Nanobody replacements against a PqqD family protein

Target, a PqqD family protein from Candidatus Schekmanbacteria (possibly one domain of it): MEKTEEKKERFVFKDLGDELLIYDSQSDNAHFLNGTAKLVFELIQKNCSFDEIEEEIRKKFKVSDDKNVASEIKKTCEDLKTKGLL

Starting nanobody: DVQLVESGGGLVQAGGSLRLSCAASGFTFDDYAMYWGRQAPGKGREWVSGISASGSYAAYASSVKGRFTISRDNAKNTLYLQMNNLKPEDTALYYCVKPANGFSPPGQWDPDYDYWGQGTQVTVSS

Modelled complex:
């Protein structure tokens, strides 16, 4: 009978504005990326360098020059990779 | 220090209800999505439900959808899980989870791994 199951994408994305929801249909699990992680994810998809990502984070979140965000960006990327999202 | 303290577990008969609470401190609670996870006897940890930072959107594992409701009160730094129509297979240690995804505010101390609380035991008798 006709019912051809469509192949489902493993990841389903829902833009929540300041956050990004990523549903993983294989694990029946969801990832909510907050504003900083969402921006990191989007910029990596555009092949931005870590320096470019830091610049955009500082601009969007108005991070003062004396604050260090480089390690936070790196850890966010490592976490996204561990989750299979990168 | 991130602190996540769960409460509200107990012994309940199948079909019954429980409401779990999680008191959160040591981070900017309303900047983070929050999760409930659980670990059943002899099994690994599994994600149960998540809620956006504002509380405007919630997602559920398929096994609990329609029975559980996640919510949060950002003024009280508290996360909730209303569990209805409980089944023996819901028996588990339930954890409040702060995911590591995203650093907020940027440039402040930001833990680089998921934080899991101590857990609260839910036991559902048949």

The site spanned the target's strands around F32 and its neighboring helices. Binder A33, Y35, S52, Y57 and A59 surrounded target F32, framework W47 and S62 met target D28, and CDR3 reached target T36, F61 and E72. Numbering is sequential along each chain, not by an antibody scheme, and replacements are always in the binder. All structures and outcomes here were computed, not measured.

Mutant 1. P99R changed a CDR3 proline with no lasting target contact. It was favored by the calculation over the start and became the current lead. R99 hydrogen-bonded to target N29 and the A30 backbone, probably because its long side chain carries donors to a strand that proline could not reach.

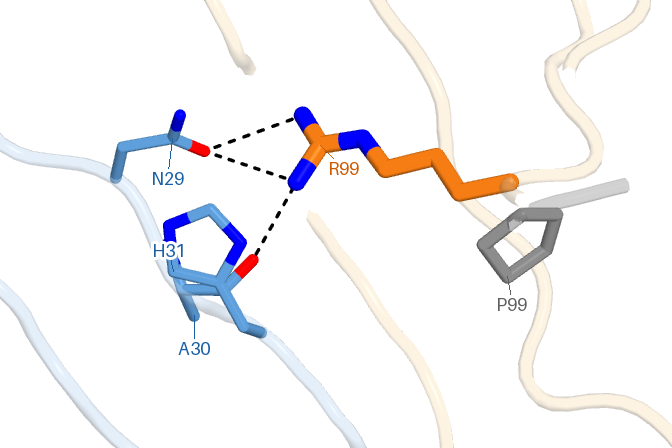
P99R beside target N29, A30 and H31, with the old side chain gray, the new one orange and target residues blue. Here and below, any dashes link polar atoms that lie close in one sampled model; the discussion ignores those that don't recur across predictions.

Mutant 2. A33T, R99F, F103W and P106Y came together. A33 had touched target F32, R99 had bonded to N29 and A30, F103 had lain against T36, I57, E72 and I73, and P106 had been free. The mutant was far inferior by the score and was dropped. It could not be placed reliably; phenylalanine's inability to make the arginine's bonds may have contributed.

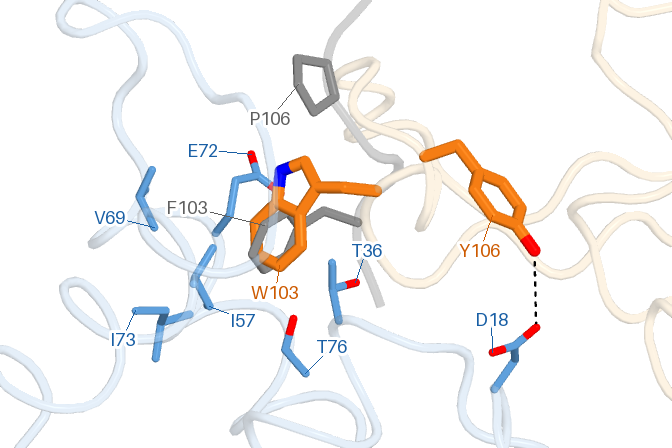
F103W and P106Y near target T36, I57, E72 and I73.

Mutant 3. N101Y, F103L, S104I and P111I altered CDR3. N101 had made a backbone bond with target N34, F103 had lain against the helices, and S104 and P111 had no steady partners. The modelled interaction got stronger, and all four were kept. Y101 hydrogen-bonded to target H31 and rested against L33, L80 and K83, a partly polar, partly hydrophobic patch that plausibly suits tyrosine. L103 touched target T36 and E72, the isoleucines made little contact, and binder W109 gained target F61. No single replacement could be credited.

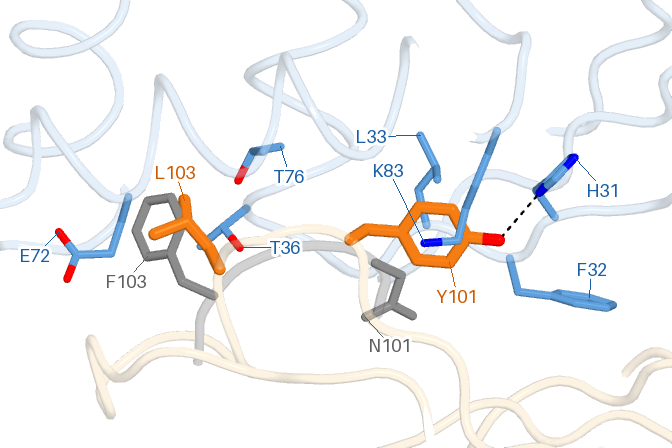
N101Y and L103, from F103L, among target H31, L33, T36, E72 and K83.

Mutant 4. S52Y, S54H, P105F and P106A replaced a serine against target F32, residues grazing E19 and N34, and a proline against T36 and F61. This mutant was predicted to bind far worse than the current lead and was discarded. Its position was uncertain, perhaps because tyrosine crowded target F32 or losing the prolines loosened CDR3.

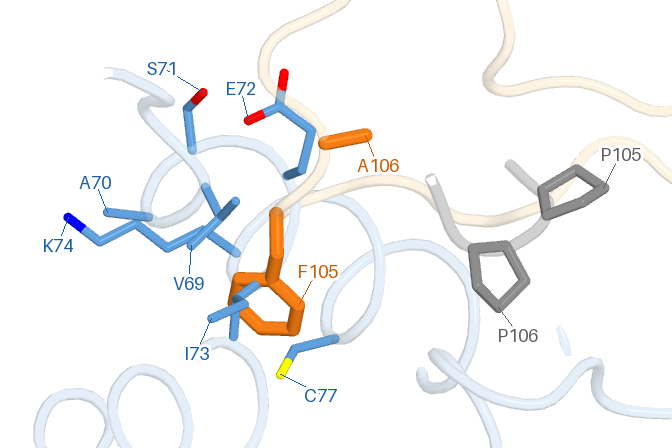
P105F and P106A, overlaid on the earlier pose, near target V69, E72 and I73.

Mutant 5. S52D and A53I changed CDR2, where S52 touched target F32 and the A53 backbone bonded to E19. The calculation strongly disfavored the pair, leaving the current lead unchanged. No dependable complex emerged. An aspartate near target E19 could be repelled, though isoleucine's bulk might also matter.

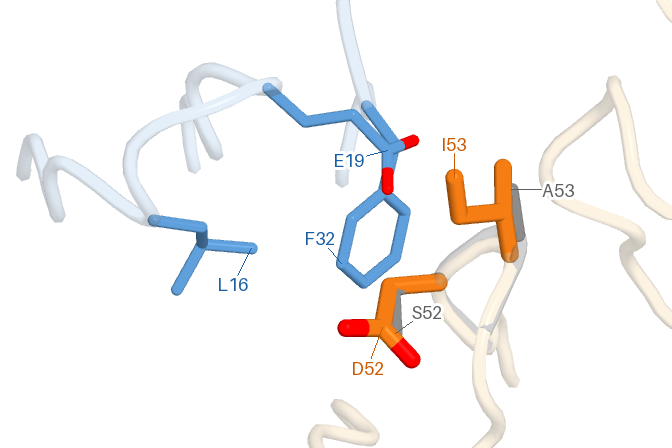
S52D and A53I, overlaid on the earlier pose, near target L16, E19 and F32.

Mutant 6. I51L, Y101D, G102T and D112L were combined. I51 and D112 had only brushed target F32 and K75, Y101 had covered the H31 patch, and the G102 backbone had bonded to D79. The modelled interaction became much weaker, and none was kept. No binding position was clear; an aspartate would probably be a poor cover for target L33 and L80.

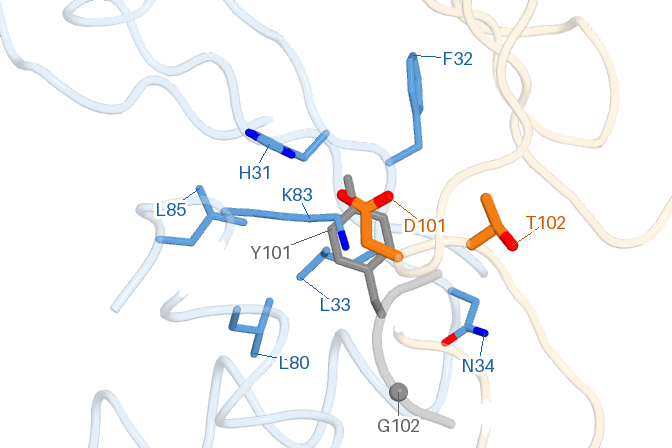
Y101D and G102T, overlaid on the earlier pose, near target H31, L33, L80 and K83.

Mutant 7. A33V and R99Y replaced the alanine against target F32 and the arginine touching N29, A30 and K83. Far inferior by the score, the pair was set aside. Placement was unreliable, so neither crowding by valine nor loss of the arginine could be singled out.

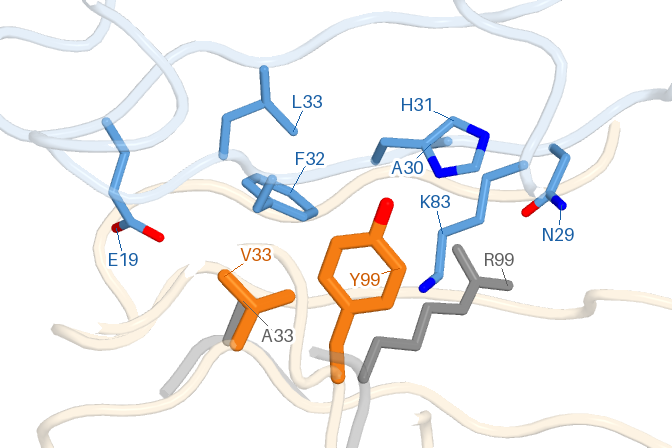
R99Y and A33V, overlaid on the earlier pose, near target N29, A30 and F32.

Mutant 8. P105L and W109D replaced a proline grazing target N34 and a tryptophan lying against T36, I57, F61, V63 and V69. The mutant was predicted to bind better and became the current lead. L105 made a hydrophobic contact with target V63, while D109 had no steady partner. Binder I104 settled against target N34, the G102 backbone bond moved from target D79 to N34, and binder A59 gained target F32. The loop may have reseated, but the contacts do not readily explain why the tryptophan was dispensable.

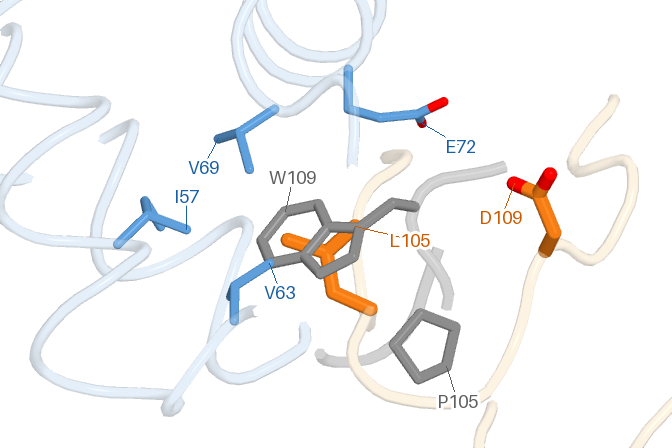
W109D and P105L near target I57, V63, V69 and E72, with the old binder overlaid on the new pose.

Mutant 9. R99N alone replaced the arginine at target N29, A30 and K83. It was heavily disfavored by the calculation and was not kept. N99 bonded to the target F32 backbone instead, while binder Y57 and A59 lost F32 and binder A100 lost its bond to target K83. Asparagine was probably too short to span the arginine's partners.

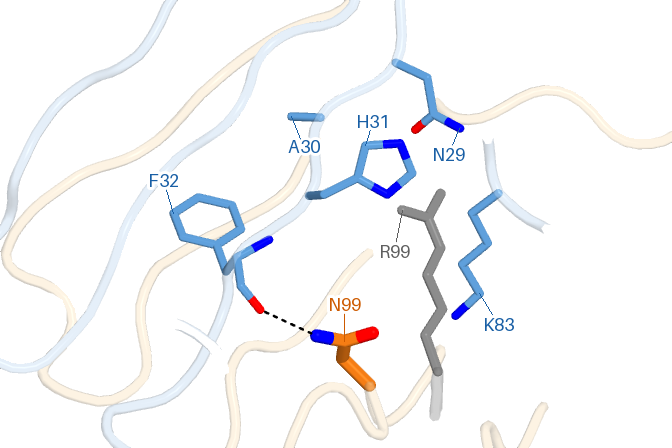
R99N beside target N29, A30, F32 and K83.

Mutant 10. S54Y, Y101W, G102D and L105M changed residues touching target E19 (lightly), the H31 patch, N34 and V63, respectively. The modelled interaction weakened sharply, so the current lead stayed. W101 covered the patch without tyrosine's hydrogen bond to target H31, D102 lost the N34 bond, and Y54 and M105 found no steady partners. Ring size alone apparently did not make up for these losses.

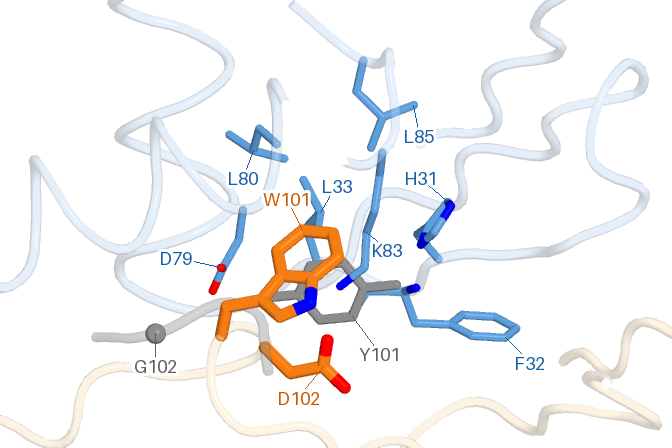
Y101W and G102D near target H31, L33, D79 and K83.

Mutant 11. G107N, D109P, D112E and D114G came next. G107 had grazed target K67, D109 had been free, the D112 backbone had bonded to K75, and D114 had formed a salt bridge with K83. Predicted binding was far worse, and the set was dropped. N107 bonded to target K67, but the other three made no lasting contact, and binder R99 lost its strand bonds. Those losses, including the salt bridge, likely outweighed the gain.

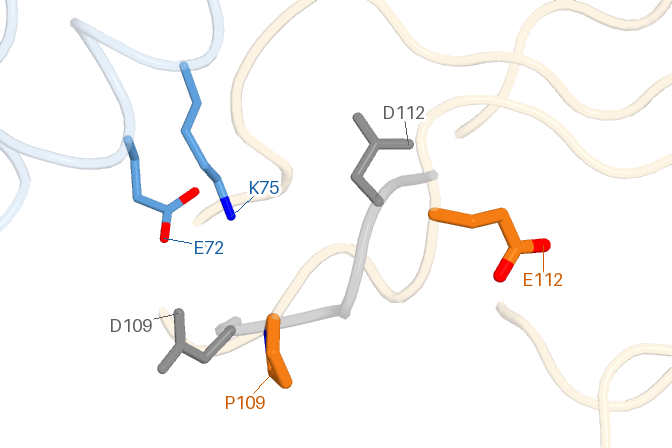
D112E and D109P near target E72 and K75.

Mutant 12. R99Y, Y101N, I104F and L105V replaced residues contacting target N29 and A30, the H31 patch, N34 and T36, and V63, respectively. The result was much inferior by the score and was discarded. Y99 kept the target A30 bond but lost N29, N101 left the patch for N34, and V105 lost V63. F104 reached target V63, K67 and E72, but binder Y35 and Y57 came off target F32, suggesting a loosened hold on the strand.

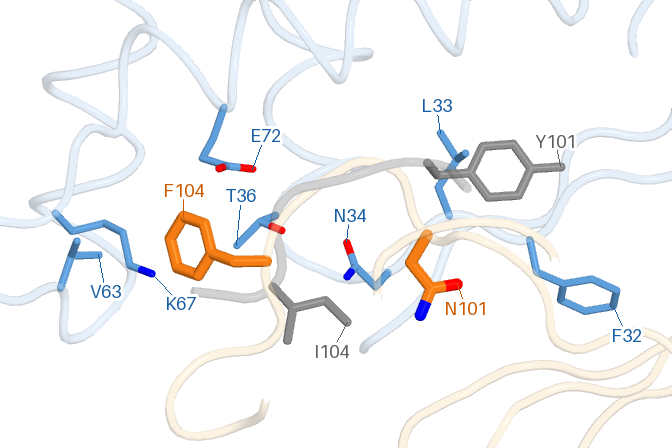
Y101N and I104F near target L33, N34, V63 and E72.

Mutant 13. S52H, R99H, Y101K and L105V altered the contacts with target F32, N29 and A30, the H31 patch, and V63. The calculation strongly disfavored them, and none was carried forward. The complex was poorly defined; lysine near target K83 was one possible source of repulsion.

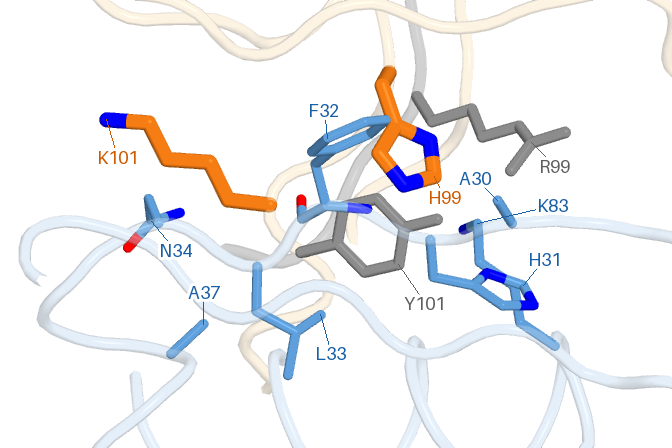
Y101K and R99H, overlaid on the earlier pose, near target A30, H31 and K83.

Mutant 14. G50M and D114R replaced a glycine grazing target F32 and the aspartate paired with K83. The pair was predicted to bind much worse and was dropped. No trustworthy arrangement was found. Methionine may have crowded target F32, and arginine would put like charges together at K83.

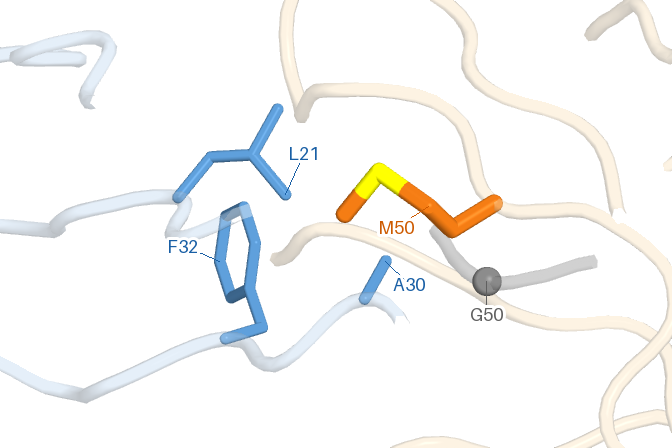
G50M near target L21, A30 and F32.

Mutant 15. G50M and Y101N changed the glycine beside target F32 and the tyrosine on H31, L33 and K83. The modelled interaction was far weaker, and the current lead stood. Placement was again uncertain. Asparagine probably covered too little of the patch, although the methionine's effect was never isolated.

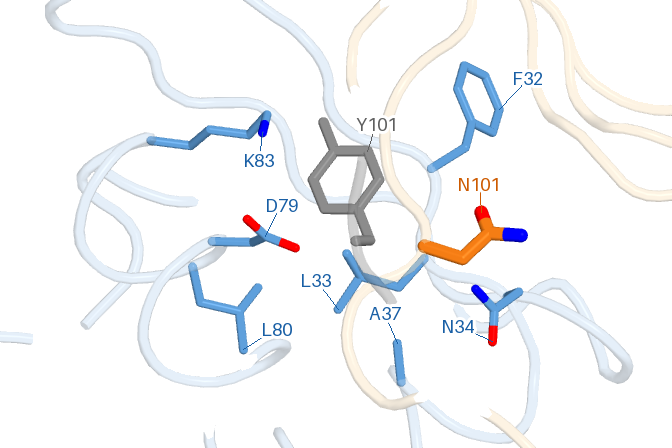
Y101N, overlaid on the earlier pose, near target L33, N34 and K83.

Mutant 16. Y35K, S52N, L103Y and D114A were combined. Y35 and S52 had touched target F32, Y35 also bonding to its backbone; L103 had touched T36 and E72, and D114 had paired with K83. By the score the mutant was far inferior, and it was not kept. The binder shifted, with N52 bonding to target E19 and Y103 moving to K75, T76 and D79. K35 and A114 had no steady partners, and binder Y57 and A59 left target F32, whose lost packing likely mattered.

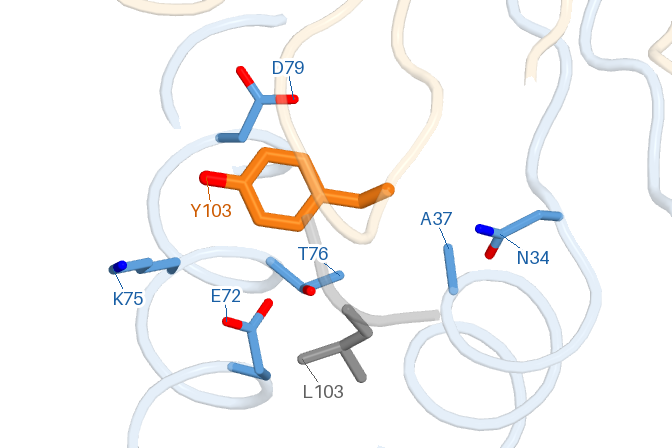
L103Y near target K75, T76 and D79, with the old binder overlaid on the new pose.

Mutant 17. R99A and P106I replaced the arginine at target N29, A30 and K83 and a proline brushing F61 and K67. They were strongly disfavored by the calculation and were dropped. Neither new residue held a contact, and binder A100, Y101 and G102 lost backbone bonds to the target, suggesting that the arginine, the proline or both had helped position CDR3.

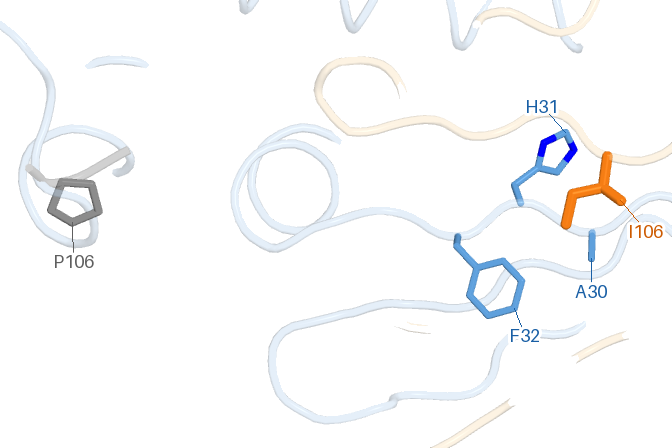
P106I with target A30, H31 and F32, the old binder overlaid on the new pose.

The best design was mutant 8, carrying P99R, N101Y, F103L, S104I, P105L, W109D and P111I. It was predicted to bind far better than the start, with a confidently modelled interface.

Final sequence: DVQLVESGGGLVQAGGSLRLSCAASGFTFDDYAMYWGRQAPGKGREWVSGISASGSYAAYASSVKGRFTISRDNAKNTLYLQMNNLKPEDTALYYCVKRAYGLILPGQDDIDYDYWGQGTQVTVSS

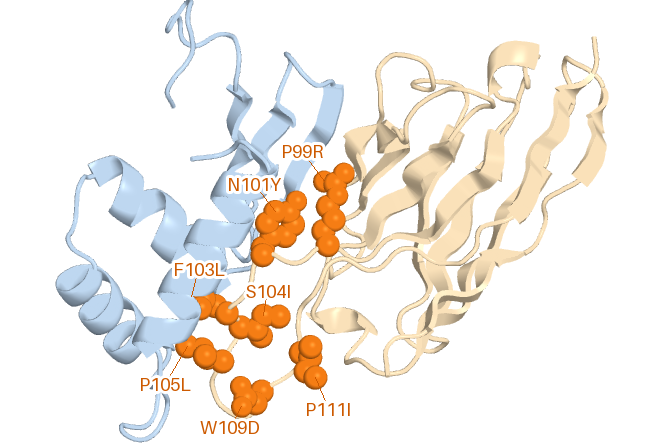
The final complex, with the target pale blue, the binder pale orange and side chains differing from the start as orange spheres.

The predictions favored enclosing target F32 with aromatic binder Y35 and Y57 and small residues at 33, 50, 52 and 59, while binder W47 and S62 held the region around target D28. In CDR3 they favored a long hydrogen-bond donor at 99, where arginine had the only support from single replacements. They also favored tyrosine at 101 for target H31, L33 and K83, glycine at 102, aliphatic residues at 103 to 105 for target T36, N34 and V63, and aspartate at 114 opposite target K83. Bulk or charge beside target F32, a shorter side chain at 99, and loss of the tyrosine at 101 or the salt bridge at 114 were best avoided, though most of that evidence came from combined replacements.